# Designing a minibinder against a phage tail assembly chaperone

The target is a phage tail assembly chaperone from Pseudomonas.

Target sequence: MAKNQRLYSPATGCTYIPNISTDIPADAVPISEERFLEVLAVTVAGKVLGHDAEGLPVLIDAQAPATDLAMEERQWRDGRLAEMIWLRDRHRDQLEIGVQTNLSAEQFRGLLTYLQALRDWPQSSDFPDINFRPVAPAFLEQQGRPA

Starting binder sequence: MSNLSTKEKAKVLIEAMKEKVKNMKYAPRNIIEAIKELESLLEKAEKEGFSEEEIKYYAYMIMSAIRYKAFVEGKVKEAYEELMQ

A model of the two together, with the target as the first chain:
């Protein structure tokens, strides 16, 4: 019954365990134990977590913080922020025209909190380490839009 | 040597982790997931009757995914070591 194959989500940068984890993102895909152990289970001096062209995790040299890693992470943040702004605008439009909203009031408050965290992310001392990205409310993992 | 059950030791670990997270401005996502997974593990262990070895196995899988190793220090480390003995 239980499947112990670890899953990895490029969107969250996290792994998941199918028998145990709840709220597994829709983009989660299998990751080999070998890659998990080599990239995710360790911290290597001079290396930070990044993604390859296929979106799978890799260790990247920690170069000057204001270089390629910071630029890539700012680009991720900007894209994620744009997605969240779209959801916020939709909710406000729905309220203004008087139709039933897709998000509950509680979900909308969570969305706004996440928006603020995304805005603040580049100023964090942990930026641009994807391990420390702001955490989205679970309902947002199920609200994804096609790329 | 503690006289707590394996489930009680896991609860102590979860609480130590939650307390440490309270002091973090931006909690790492894999730590947030680890806490959620440990809570789910305990729930399933009670409902499905997991053995001590099964609880330890899943706890190991969960905790090994924490990439911010400084998090697993102090009270968190002590609680984890007690659970895994």

All structures and effects on binding described here come from computational prediction, and none has been measured in a laboratory.

## Helix 3 and the loop that follows it

Trial 1 mutates binder Arg67 to Trp, which likely makes binding neither tighter nor looser than in the parent sequence, meaning the best design so far. Arg67 lies in a loop, where it rests against target Leu40 and makes a backbone hydrogen bond to target Thr43. Tryptophan trades both for contact with target Ala41, while binder helix 2 loses contacts with target Asn131 and Val135. The large ring appears to offer no net advantage, and arginine stays.

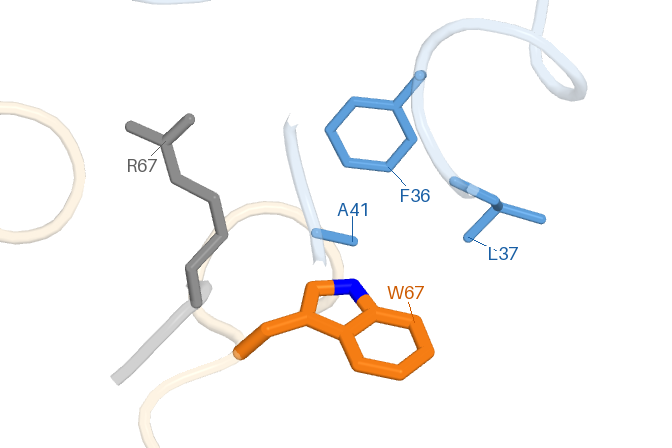
Arg67 (gray) to Trp (orange) near target Phe36, Leu37 and Ala41 (blue), with the old binder laid onto the new pose. The close-ups each come from a single predicted structure, whose polar contacts are dashed; the discussion ignores those that don't recur across predictions.

Trial 2 changes Ile62 to Val in binder helix 3. In silico, this should not alter affinity for the target. Both side chains only graze target Ile17 and Ile20, which may be why removing one carbon matters little. Elsewhere, binder Tyr58 gains contact with target Asn4, while two hydrogen bonds to target Asn131 and the packing of binder Ser40 on target Ile20 disappear. The parent sequence is unchanged.

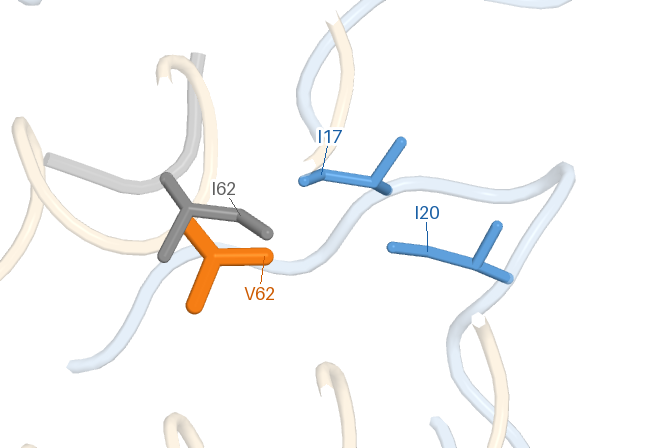
Ile62 to Val, with target Ile17 and Ile20.

In trial 3, the affinity of the Arg67 to Pro variant probably rises far above that of the parent sequence. The loop residue gives up its contact with target Leu40 and its hydrogen bond, and instead lies along target Ala41, Val42 and Thr43. Proline restricts the backbone and presents a compact nonpolar ring, so it may hold the loop in a shape that fits this stretch. Pro67 is carried forward.

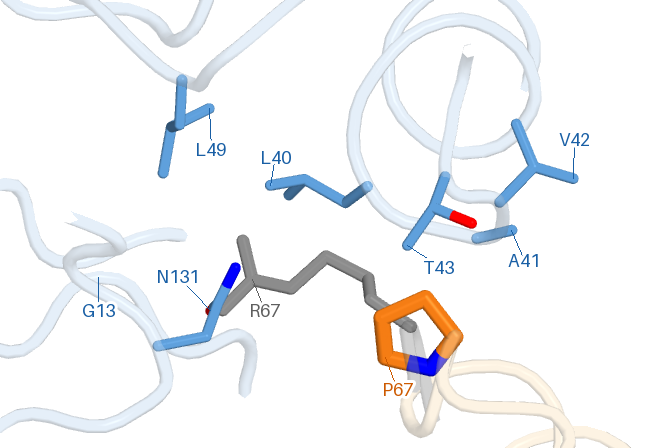
Arg67 to Pro, with target residues including Leu40, Ala41, Val42 and Thr43.

## Helix 2 and the binder's loops

Trial 4 replaces Arg29 with Ile in binder helix 2. Think of this as a large downgrade to predicted binding. Arginine lies against target Thr12 and Cys14, and its backbone hydrogen bonds to that of target Asn131. Isoleucine keeps only the Cys14 contact, and binder Exx33's counterpart contact is also affected: that residue, Glu33, no longer reaches target Cys14. A shorter, branched side chain seems unable to cover the same surface, and Arg29 remains.

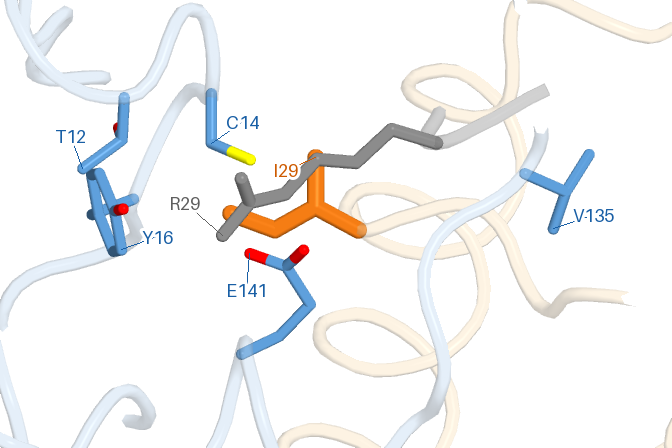
Arg29 to Ile, with target Thr12, Cys14, Tyr16, Val135 and Glu141.

For trial 5, Pro67 to Thr, the computed effect on binding is strongly unfavorable. Threonine leaves target Ala41, Val42 and Thr43 and touches target Leu40, as arginine did. Of the four residues tried here, only proline spans that three-residue stretch, which supports the idea that its ring and constrained backbone shape the fit. Proline is retained.

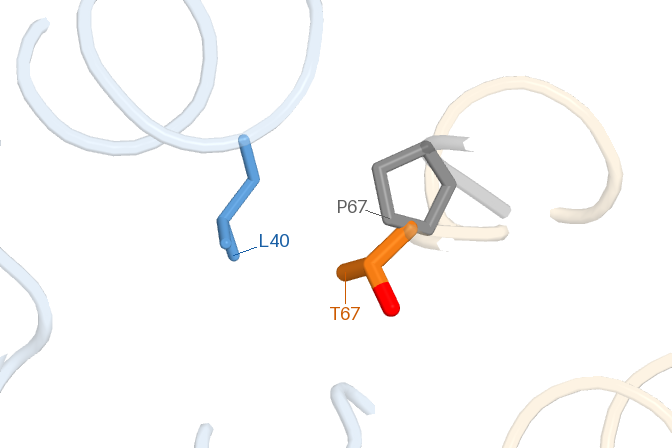
Pro67 to Thr near target Leu40, with the old binder superimposed on the new pose.

Trial 6 changes Lys36 to Ile in helix 2, and the variant is predicted to bind worse than the parent sequence. Lysine only brushes target Asp23. With isoleucine the binder shifts, so that position 36 skims target Glu96 and binder Lys25 and Tyr26 meet target Trp86. Exchanging a charge for a hydrophobic group may encourage a less suitable placement, although such faint contacts leave the cause uncertain. The mutation is dropped.

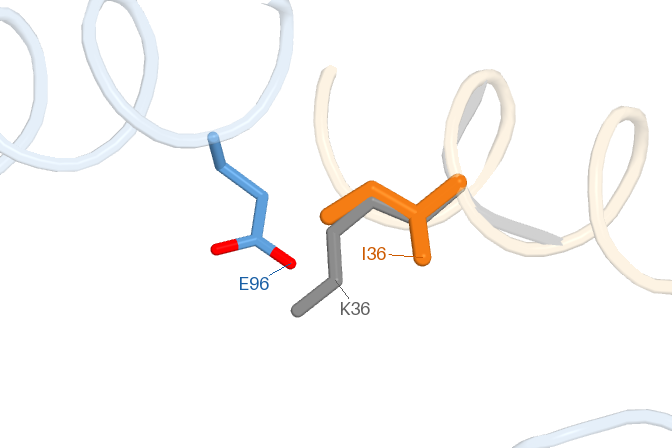
Lys36 to Ile near target Glu96, with the old binder laid onto the new pose.

In trial 7, Asn30 to Asp likely makes a much looser binder than the parent sequence. This helix 2 asparagine sits against target Asn131, whereas the aspartate variant cannot be placed reliably on the target. The two side chains are nearly the same size, so the likely problem is the new negative charge or the loss of the amide's hydrogen bond donor. Asn30 stays.

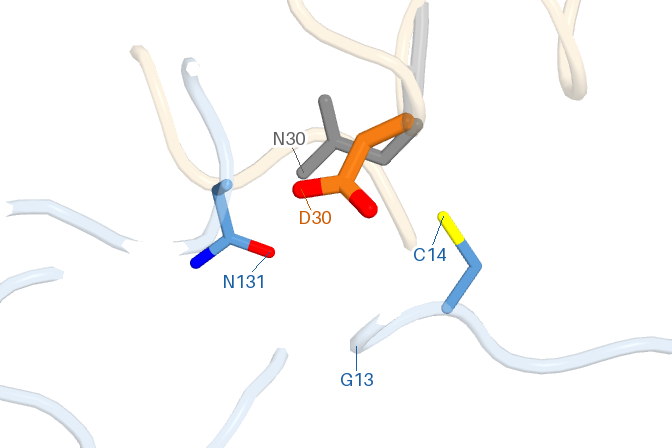
Asn30 to Asp near target Gly13, Cys14 and Asn131, with the variant laid onto the earlier design's pose.

Trial 8 mutates Pro28 to Trp in the loop before helix 2, which in silico should lower affinity sharply. Both residues contact target Phe132, and binder Lys69 even gains a hydrogen bond to the backbone of target Ala41. The contacts therefore do not explain the loss. Proline, which is kept, may help set the backbone geometry leading into the helix.

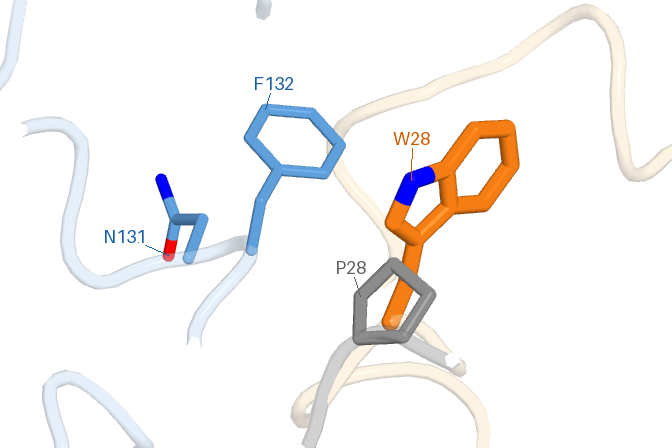
Pro28 to Trp, with target Asn131 and Phe132.

With Tyr68 to Asn in trial 9, affinity probably sinks below that of the parent sequence. Tyr68, in the loop after helix 3, packs against target Phe132, which asparagine hardly reaches. A small polar amide is plausibly a poorer partner for a phenyl ring than another broad aromatic surface. Tyrosine is retained.

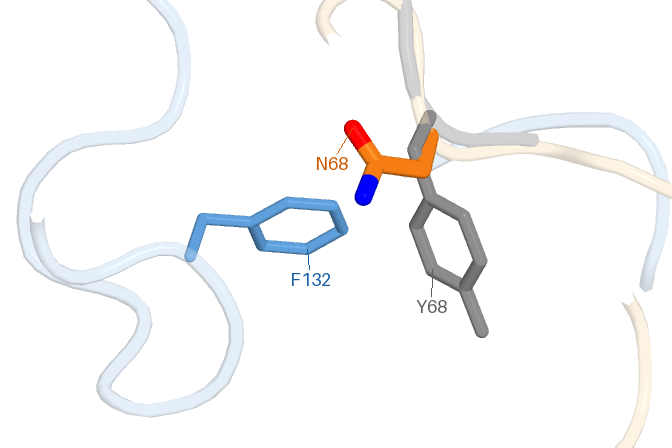
Tyr68 to Asn near target Phe132, with the old binder superimposed on the new pose.

## Helix 3 and the target's N-terminal region

Trial 10 changes Tyr58 to Arg, a major downgrade to modelled binding. From binder helix 3, tyrosine does two jobs: it hydrogen bonds to target Asn4 and Asn19, and it packs against target Ile17 and Ile20. The arginine variant has no dependable bound arrangement. Arginine can donate hydrogen bonds, but its flexible, charged side chain probably cannot replace an aromatic ring beside two isoleucines. Tyr58 stays.

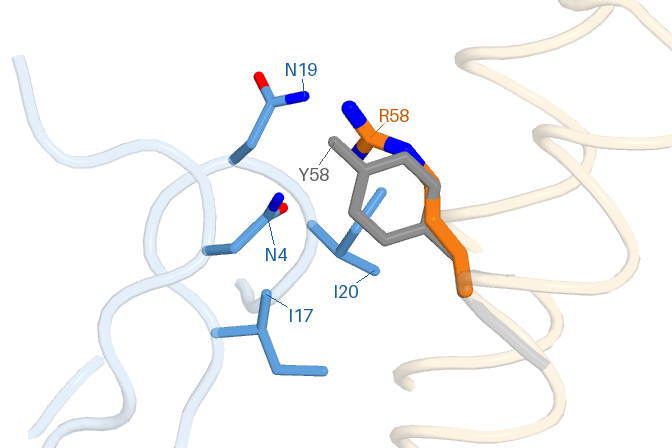
Tyr58 to Arg near target Asn4, Ile17, Asn19 and Ile20, with the variant placed in the earlier design's pose.

For trial 11, Tyr57 to Phe in helix 3, the predicted effect on binding is favorable. Removing the hydroxyl eliminates a hydrogen bond to target Asn4 but preserves the ring's contact with it. Binder Lys44 also loses contact with target Ile20. No new contact accounts for the gain, though a polar group can cost more to remove from water than its hydrogen bond repays. Phe57 joins Pro67 in the parent sequence.

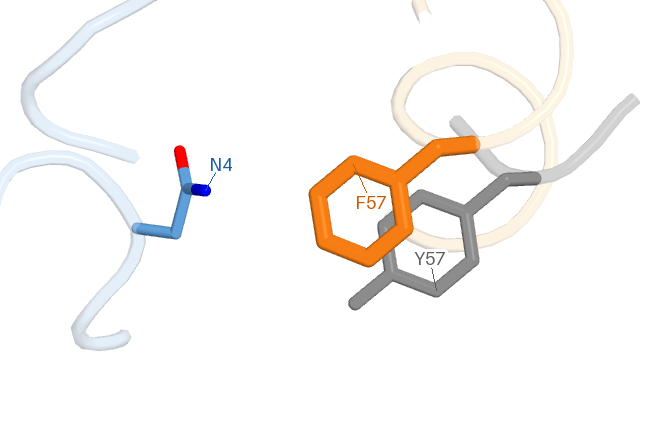
Tyr57 to Phe, with target Asn4.

Trial 12 changes Phe57 to His, and this variant is expected to bind worse than the parent sequence. Phenylalanine rests against target Asn4, while the smaller, more polar histidine makes only glancing contact. Taken with the tyrosine result, this suggests that the position prefers a nonpolar ring to one capable of hydrogen bonding. Phe57 is kept.

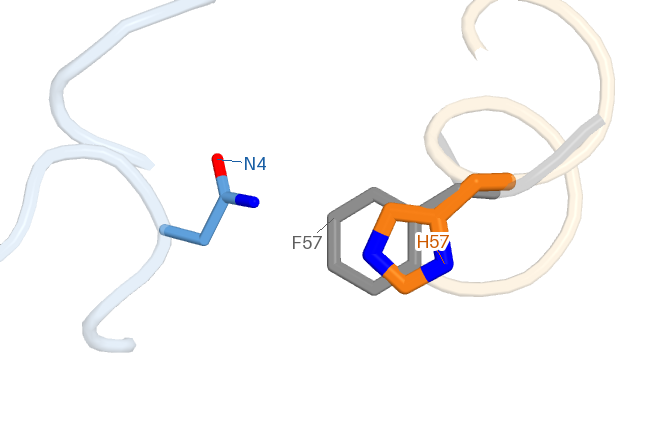
Phe57 to His, with target Asn4.

In trial 13, Ser64 to Gln in helix 3 likely makes a tighter binder than the parent sequence. Both residues hydrogen bond to target Arg6 and touch target Phe36. Elsewhere, binder Ile32 loses contact with target Val135, as does binder Phe57 with target Asn4. The longer glutamine may meet the same partners with better geometry, but the contacts alone do not establish this. Gln64 is carried forward with Phe57 and Pro67.

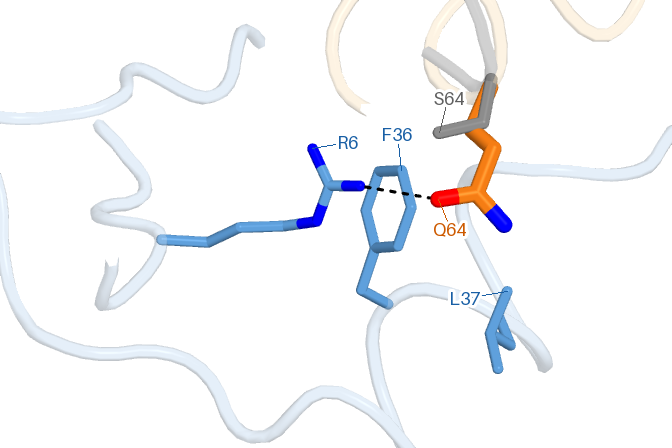
Ser64 to Gln, with target Arg6, Phe36 and Leu37.

## The two ends of helix 2

Trial 14 mutates Arg29 to Val, which in silico should greatly lower affinity. In the current parent sequence, arginine contacts target Thr12 and Cys14. Valine keeps Cys14 but loses Thr12, and the binder shifts, with valine touching target Asn131 and forming a hydrogen bond between their backbones. These additions apparently cannot make up for the missing arginine, and the mutation is discarded.

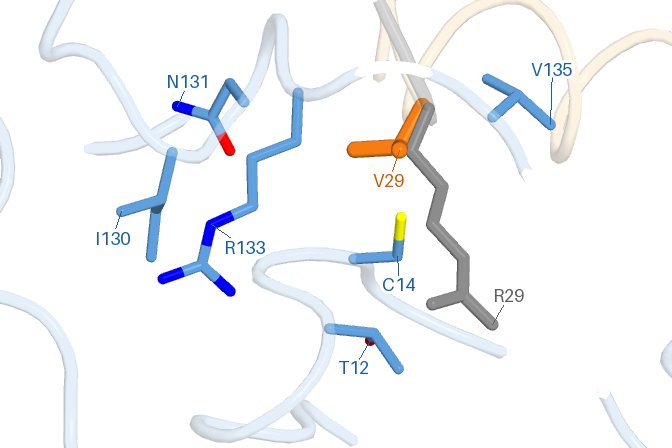
Arg29 to Val near target residues including Thr12, Cys14 and Asn131, with the old binder laid onto the new pose.

In trial 15, the affinity of the Arg29 to Phe variant probably falls far below that of the parent sequence. Phenylalanine touches target Cys14 but not Thr12, although binder Phe57 regains contact with target Asn4. All three hydrophobic replacements, small or large, lose target Thr12. Arginine stays, and its reach, its charge or both seem to matter more than nonpolar bulk.

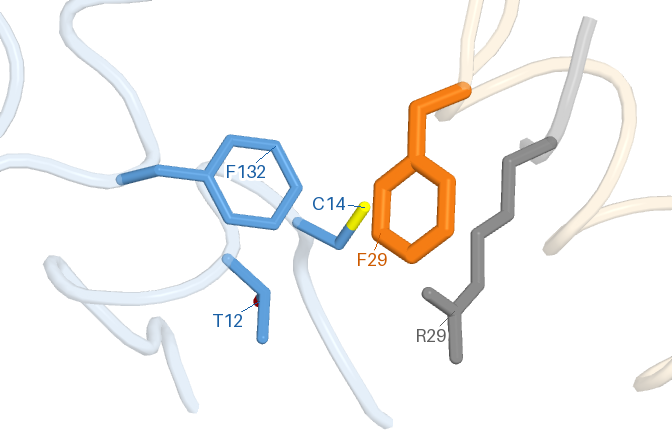
Arg29 to Phe, with target Thr12, Cys14 and Phe132.

Trial 16 changes Leu41 to Arg, toward the other end of helix 2. Think of it as a severe downgrade to predicted binding. Leucine makes a hydrophobic contact with target Ile20, whereas the arginine variant finds no convincing position on the target. A long, charged side chain is probably difficult to accommodate against this nonpolar residue. Leu41 remains.

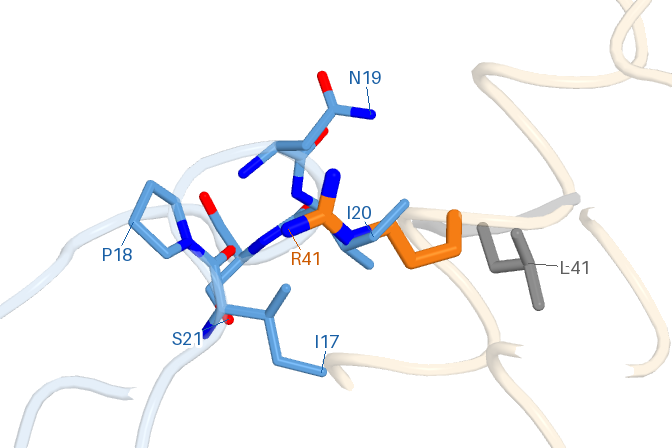
Leu41 to Arg near target Ile17 through Ser21, with the variant laid onto the earlier design's pose.

For trial 17, Leu41 to Ser, the computed effect on binding is strongly unfavorable. Serine still touches target Ile20. Binder Phe57 and Tyr68 regain contact with target Asn4 and Phe132, respectively, while binder Pro67 loses target Thr43. Since both a large and a small polar replacement fare poorly, the position probably needs leucine's hydrophobic surface, and simply touching the target is insufficient. Leucine is again kept.

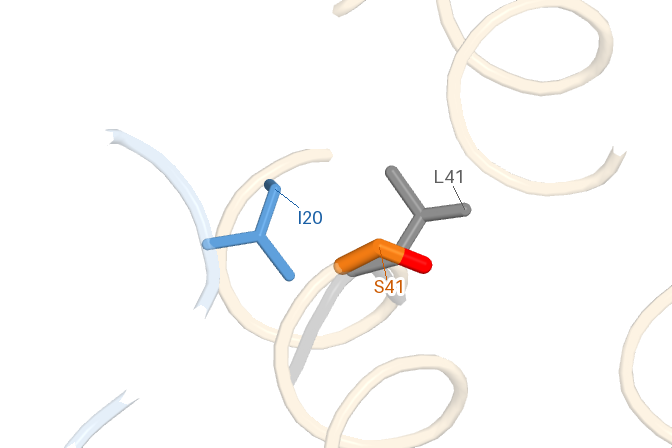
Leu41 to Ser near target Ile20, with the old binder superimposed on the new pose.

## Helix 3 beside target Arg6 and Phe36

Trial 18 mutates Ala65 to Leu, and the variant is predicted to bind far worse than the parent sequence. This helix 3 alanine sits against target Phe36, and with leucine no reliable complex emerges. Both side chains are nonpolar, so size is the likely difficulty: where a methyl group already meets the target, three more carbons may force the surfaces apart. Ala65 stays.

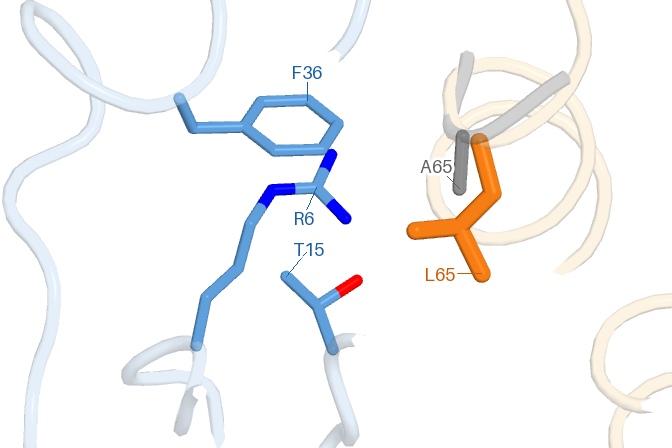
Ala65 to Leu near target Arg6, Thr15 and Phe36, with the variant placed in the earlier design's pose.

In trial 19, Met61 to Trp in helix 3 likely makes a much looser binder than the parent sequence. Methionine contacts target Arg6 and Ile17 and makes a backbone hydrogen bond to that arginine. Tryptophan keeps these and adds target Asn4, Gln5 and Glu33. However, binder Tyr58 loses its packing and hydrogen bond with target Asn4, and binder Lys44 loses a hydrogen bond to target Asn19. The bulky ring may gain its contacts at the expense of more valuable ones, and methionine is retained.

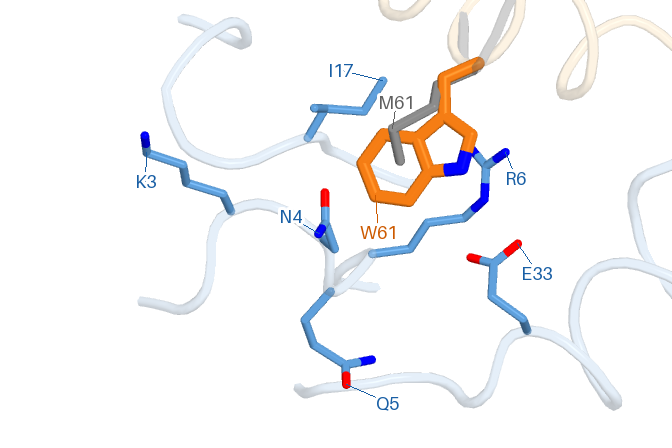
Met61 to Trp, with target Lys3, Asn4, Gln5, Arg6, Ile17 and Glu33.

## The whole interface

The best design overall comes from trial 13 and combines Tyr57 to Phe, Ser64 to Gln and Arg67 to Pro. It is predicted to bind far better than the starting design, and its interface is modelled with confidence.

Final binder sequence: MSNLSTKEKAKVLIEAMKEKVKNMKYAPRNIIEAIKELESLLEKAEKEGFSEEEIKFYAYMIMQAIPYKAFVEGKVKEAYEELMQ

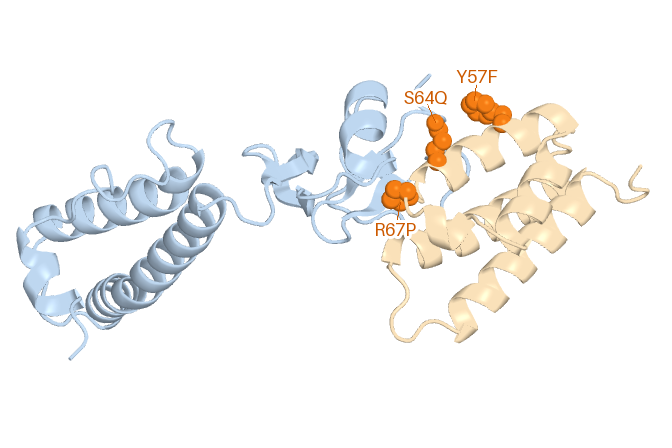
The final complex, with the target in pale blue, the binder in pale orange and the side chains that differ from the start as orange spheres.

The predictions favor a binder that covers target Ile17 and Ile20 with nonpolar surface. On the binder, this calls for leucine at 41, a flexible methionine at 61 and a tyrosine at 58 that also hydrogen bonds to target Asn4 and Asn19. Binder Phe50 adds packing here, binder Glu37, Ser40 and Lys44 hydrogen bond to the target loop from Asn19 to Ser21, and binder Glu33 lies against target Cys14 and Tyr16, though no trial varies these five positions.

Beside target Phe36, the predictions favor a small alanine at binder position 65 and a glutamine at 64 that hydrogen bonds to target Arg6. Proline at 67, lying along target Ala41 to Thr43, gives the largest predicted gain, and a long arginine at 29 is preferred against target Thr12 and Cys14. Binder Pro28, Asn30, Lys36, Phe57 and Tyr68 are also favored over the alternatives tried, although they are not among the main contacts of the final complex.

The predictions argue against hydrophobic replacements at binder positions 29 and 36, a negative charge at 30, polar side chains at 41, polar rings at 57, arginine at 58, a small amide at 68 and added bulk at 28, 61 or 65. On this target, predicted binding appears to depend more on side chains that fit their surroundings than on additional contacts.